# Nanobody design against a MarR family regulator

The target is a bacterial MarR family transcriptional regulator.

Target sequence: MTIRLKRAYEAASRTDGRRFLVERLWPRGVRKTALPLEAWLKDAAPSTELRKWFAHDPERWSEFCRRYTAELAANPAAWQPLLEAARHGTVTLVYSAHDTEHNNAAALQQFLEEASGGAAPKKPPCLPRRGRGRSTRHT

Starting nanobody sequence: QLQLVESGGGLVQAGGSMRLSCAASGFVFILHMGWHRQAPGKQRELVAKIGYIRTYYDDSVKGRFTISRDNTKNTVYLQMNSLKVEDTAVYYCAAAAFGGDELYDYWGQGTQVTVSS

Every structure and binding outcome here comes from prediction, not measurement.

## 1. H32K+L103Q

The starting design is the first baseline. Its CDR1 His32 hydrogen-bonds to target Glu114 and Arg129, while CDR3 Leu103 lies against target Leu127 and Arg129.

The H32K+L103Q variant's predicted engagement with the target fades sharply. No reliable bound structure emerges, and either edit could be responsible.

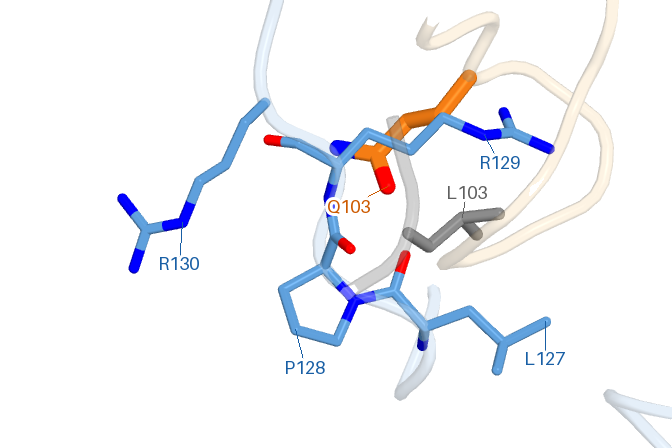
L103Q overlaid on the baseline pose, with the old side chain gray, the new one orange and target Leu127 through Arg130 blue. The close-ups each come from a single predicted structure, whose polar contacts are dashed; the text follows the consensus of the predictions, so the two can differ.

## 2. F29M+Y104F

Phe29 in CDR1 rests on a helical patch of target Ala73, Pro76 and Trp79. Tyr104 in CDR3 touches target Arg130.

In this model, F29M+Y104F appears to leave the binder far worse at binding. Its placement is uncertain. Losing a flat ring from the nonpolar patch may matter, but that edit is not isolated.

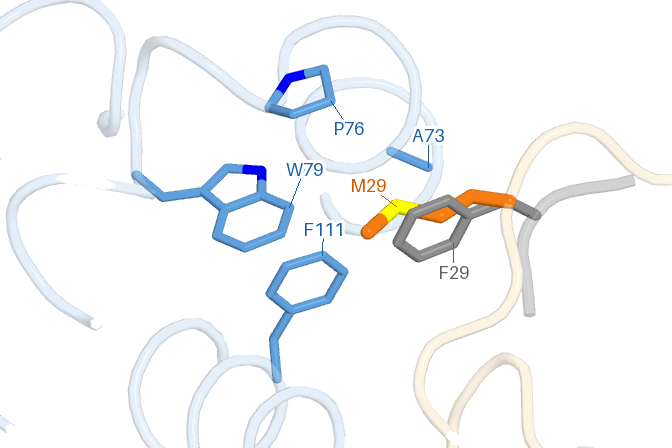
F29M beside target Ala73, Pro76, Trp79 and Phe111.

## 3. I53T

Ile53 in CDR2 contacts target Met1, Leu83, Arg87 and Ser116, sharing a backbone hydrogen bond with the last.

Per the prediction, I53T appears to compromise binding. Thr53 keeps only target Leu83 and Arg87, and binder Tyr52 loses its backbone hydrogen bond to that arginine. The smaller, more polar threonine probably fills this site less well.

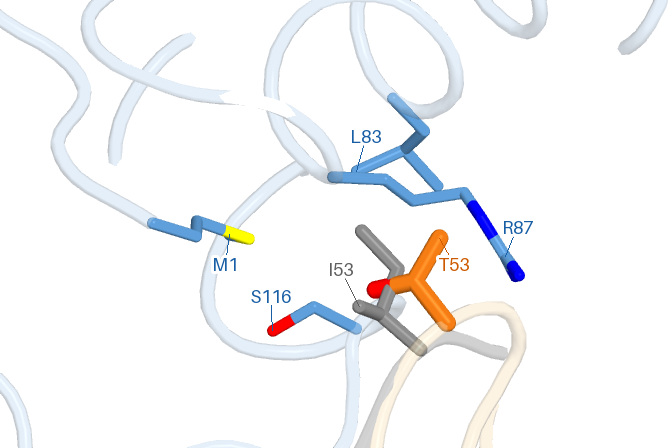
I53T among target Met1, Leu83, Arg87 and Ser116.

## 4. A96D

Ala96 in CDR3 only grazes target Glu114 and Arg129.

Model output for A96D shows severely impaired binding, with no dependable pose. Aspartate may crowd a tight space or repel target Glu114, so even a residue with little contact need not be free to change.

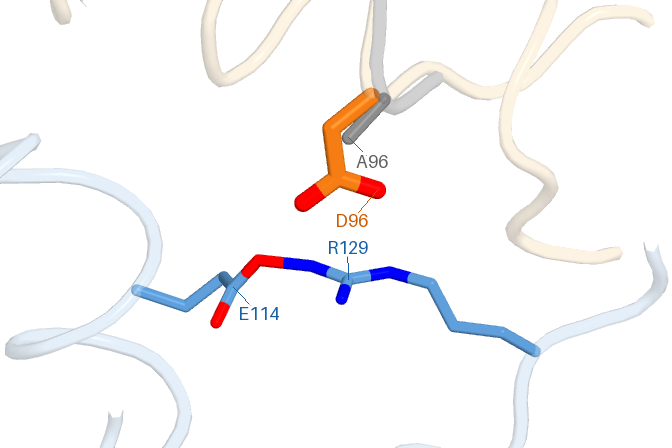
A96D overlaid on the baseline pose near target Glu114 and Arg129.

## 5. L103D

Binder Leu103 lies against target Leu127 and Arg129, and its backbone hydrogen-bonds to that of target Arg130.

Applied to this binder, L103D is predicted to be highly detrimental to binding. The complex cannot be modelled confidently. A short, charged side chain is probably a poor partner for target Leu127.

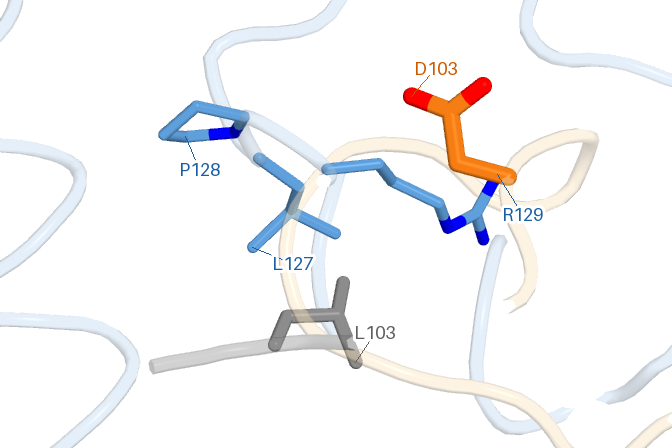
L103D overlaid on the baseline pose beside target Leu127, Pro128 and Arg129.

## 6. F29Y+Y104D

Binder Phe29 covers target Ala73, Pro76 and Trp79, and binder Tyr104 meets target Arg130.

The F29Y+Y104D variant's modelled engagement falls steeply, leaving no trustworthy pose. The added hydroxyl may suit the nonpolar patch poorly, or aspartate may unsettle CDR3; this pair cannot separate the two.

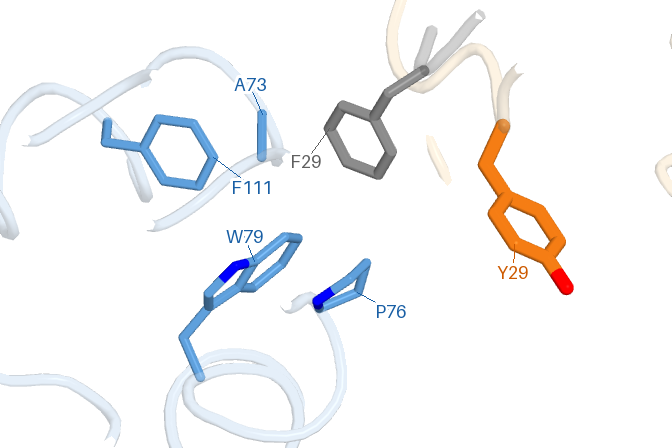
F29Y overlaid on the baseline pose against target Ala73, Pro76, Trp79 and Phe111.

## 7. L31Y+D105E

Leu31 in CDR1 nestles against target Phe111, Glu114 and Ala115. Asp105 in CDR3 forms a salt bridge with target Arg129.

In this model, L31Y+D105E appears to make binding much worse, and the new contacts are unresolved. Both edits enlarge a side chain, so either might disturb a close fit.

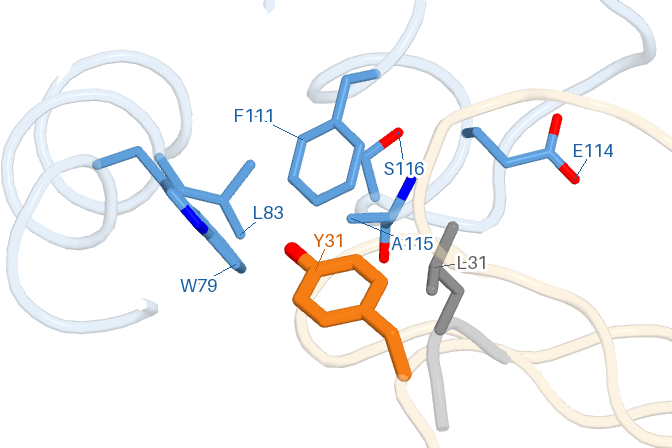
L31Y overlaid on the baseline pose near target Phe111, Glu114 and Ala115.

## 8. F98A+Y104Q

Phe98 in CDR3 spans target Thr69, Ala70, Ala73 and Phe111, while binder Tyr104 touches target Arg130.

Per the prediction, F98A+Y104Q appears to compromise binding severely. No convincing pose results. Alanine cannot cover the helical surface that a phenyl ring does, a plausible cause, although Y104Q may contribute.

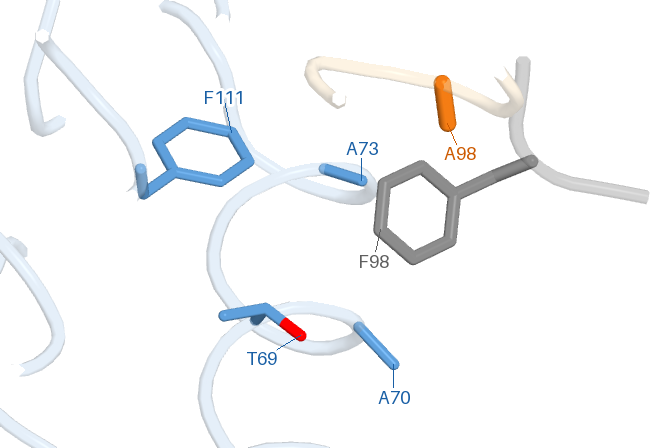
F98A overlaid on the baseline pose facing target Thr69, Ala70, Ala73 and Phe111.

## 9. E102Y+Y104R

Glu102 and Tyr104 in CDR3 both lean on target Arg130, with the glutamate also forming a salt bridge to it.

Model output for E102Y+Y104R shows improved binding, and this candidate becomes the baseline. Both new residues touch target Arg130, and Tyr102 also reaches target Arg66. An aromatic ring can lie along arginine side chains, which may outweigh the lost salt bridge, but neither edit can be credited alone.

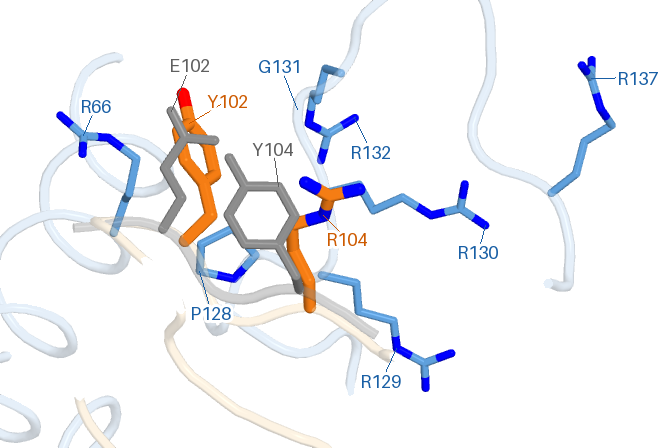
E102Y+Y104R with target residues including Arg66 and Arg130.

## 10. F29D

In the new baseline, binder Phe29 touches target Phe111 as well as Ala73, Pro76 and Trp79.

Applied to this binder, F29D is predicted to be very damaging to binding. The variant has no reliable pose. Aspartate probably both removes hydrophobic packing and puts a charge where nothing compensates for its loss of water.

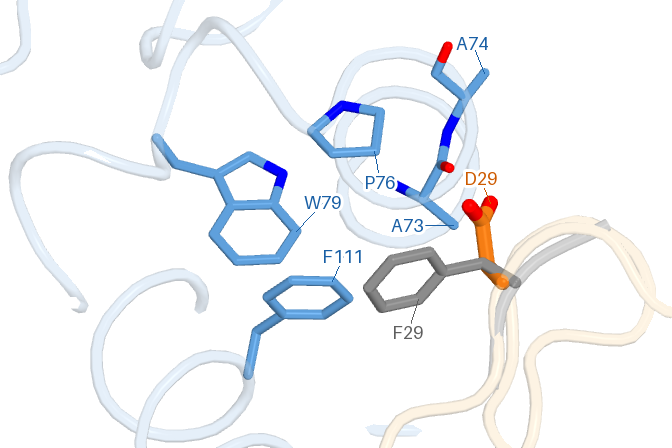
F29D overlaid on the baseline pose at target Ala73, Pro76, Trp79 and Phe111.

## 11. I53T

Binder Ile53 now contacts target Ala86 along with Met1, Leu83, Arg87 and Ser116.

On this baseline, the I53T variant's predicted engagement fades greatly. Thr53 retains the backbone hydrogen bond to target Ser116 and adds one to Arg87, but no longer packs against target Met1, Ala86 or Ser116. Since threonine fares worse with or without the Ser116 bond, lost packing is the likelier explanation.

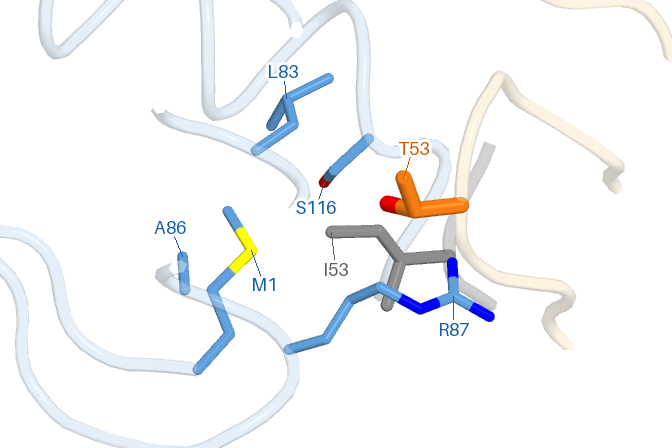
I53T surrounded by target Met1, Leu83, Ala86, Arg87 and Ser116.

## 12. R54E

Arg54 in CDR2 hydrogen-bonds to the backbone of target Met1 and pairs backbone to backbone with target Ser116.

In this model, R54E appears to leave the binder far worse at binding. Glu54 keeps the Ser116 bond and touches target Gly118, but the Met1 bond disappears, and binder Ile53 loses target Met1 and Ala86. Arginine's side chain can donate hydrogen bonds, unlike glutamate's, and may thereby hold its neighbour in place.

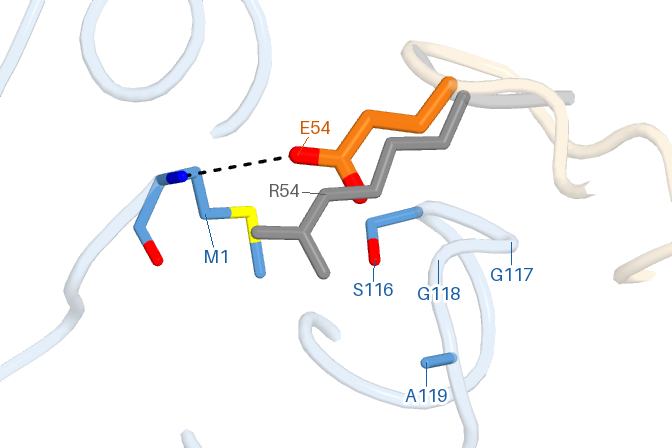
R54E near target Met1 and Ser116 through Ala119.

## 13. L103Y

In the current baseline, binder Leu103 rests only on target Leu127.

Per the prediction, L103Y appears to boost binding greatly, and the edit joins E102Y+Y104R in the baseline. Tyr103 keeps target Leu127 while packing against and hydrogen-bonding to target Glu114 and Arg130. Elsewhere, binder Asp101 gains a backbone hydrogen bond to target Arg66, and binder Phe98 loses target Phe111. Tyrosine seems to preserve the nonpolar bulk that aspartate and glutamine lack while reaching polar partners.

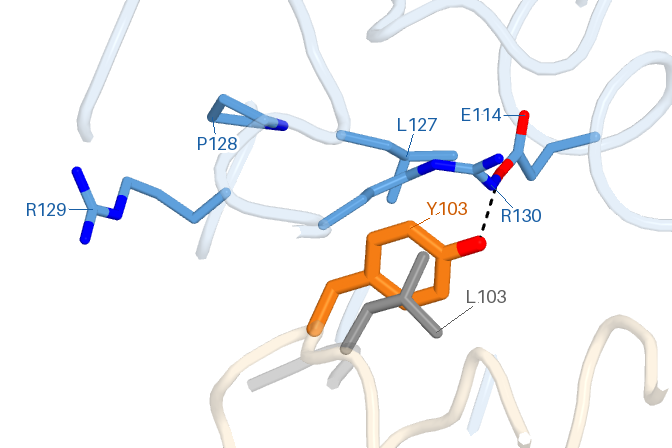
L103Y with target Glu114 and Leu127 through Arg130.

## 14. L31Y

Binder Leu31 still sits against target Phe111, Glu114 and Ala115.

Model output for L31Y shows heavily impaired binding, without a credible pose. Previously paired with D105E, this edit is now enough on its own to cause the loss. The space against the target helix probably fits leucine but not a longer, rigid ring.

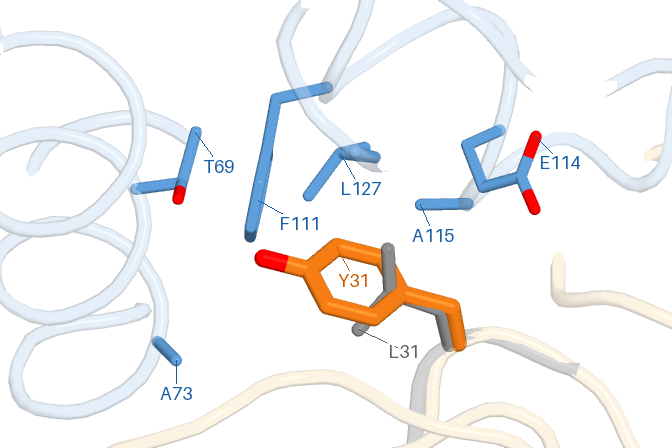
L31Y overlaid on the baseline pose beside target Phe111, Glu114, Ala115 and Leu127.

## 15. Y56D+R104Y

Tyr56 in CDR2 lies over target Gly118 and Ala119. Binder Arg104 touches target Arg134, bringing like charges together.

Applied to this binder, Y56D+R104Y is predicted to be strongly detrimental to binding. Asp56 merely brushes target Gly117 and Gly118, while Tyr104 returns to target Arg130. Losing the ring over the target loop may outweigh any relief from repulsion, though the effects are not separated.

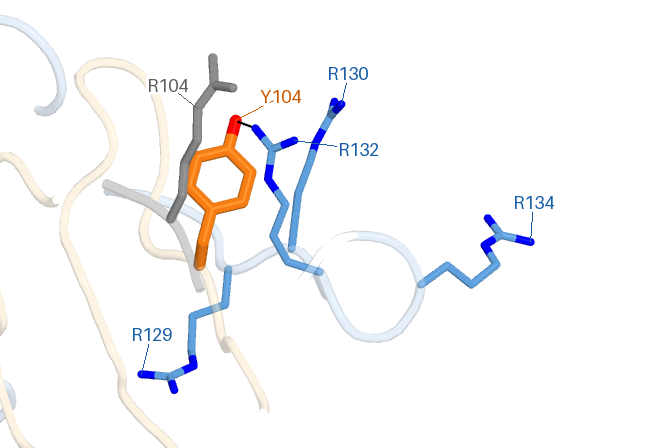
R104Y among target Arg129, Arg130, Arg132 and Arg134.

## 16. F29M+H32K

Binder Phe29 contacts target Ala73, Pro76, Trp79 and Phe111. Binder His32 hydrogen-bonds to target Glu114 and Arg130.

The F29M+H32K variant's computed engagement drops sharply. Met29 loses target Phe111 but keeps the rest of the patch. Lys32 forms a salt bridge with target Glu114 and touches Gly117, but has no bond to Arg130. Either lost contact could underlie the decline.

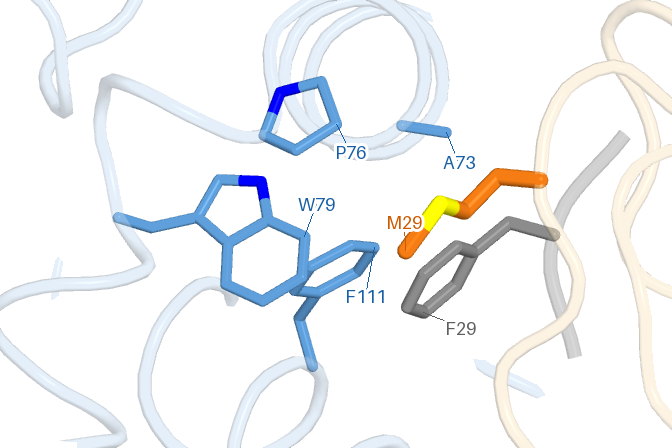
F29M against target Ala73, Pro76, Trp79 and Phe111.

## 17. H32R

Binder His32 links target Glu114 and Arg130 through hydrogen bonds.

In this model, H32R appears to leave the binder worse at binding. Arg32 gains a salt bridge to target Glu114 and hydrogen bonds to the target backbone at Glu114 and Gly118. The Arg130 link vanishes, however, and binder Phe29 loses target Phe111. Histidine can both donate and accept hydrogen bonds, which may suit a position between opposite charges better than arginine or lysine does.

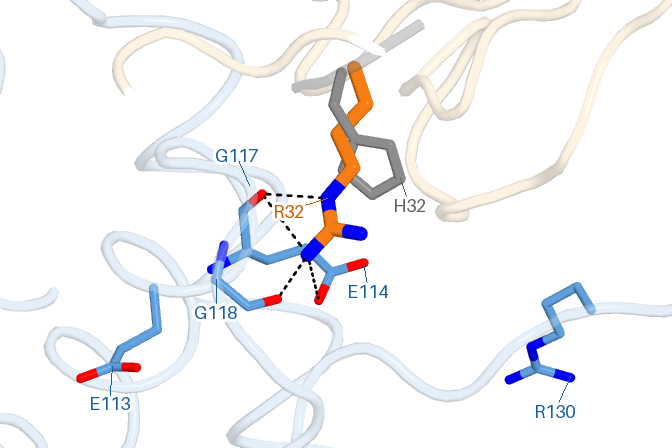
H32R near target Glu114, Gly117, Gly118 and Arg130.

## What the target wants from a binder

The best design overall is candidate 13, carrying E102Y+L103Y+Y104R, and it is predicted to bind far better than the start.

Final sequence: QLQLVESGGGLVQAGGSMRLSCAASGFVFILHMGWHRQAPGKQRELVAKIGYIRTYYDDSVKGRFTISRDNTKNTVYLQMNSLKVEDTAVYYCAAAAFGGDYYRDYWGQGTQVTVSS

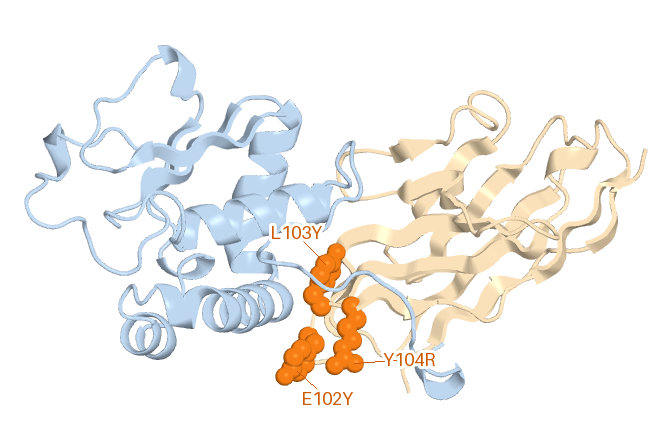
The final complex, with the target pale blue, the binder pale orange and side chains that differ from the start as orange spheres.

The predictions favor closely fitted nonpolar side chains against the target's helices: phenylalanine at binder position 29, leucine at 31 and isoleucine at 53. Binder Phe98 on the helices and Tyr56 on the adjoining loop probably help too, although both are edited only in pairs.

Around the target's charged residues, the predictions favor rings that can also hydrogen-bond. Binder Tyr103 and His32 each connect target Glu114 with Arg130, while binder Tyr102 and Arg104 are supported only as a pair. Arginine is preferred to glutamate at binder position 54.

The predictions argue against acidic residues at binder positions 29, 54, 96 and 103, a bulky ring at 31 and a small polar residue at 53. They also caution against trading an existing fit for a salt bridge, which does not by itself ensure better modelled binding.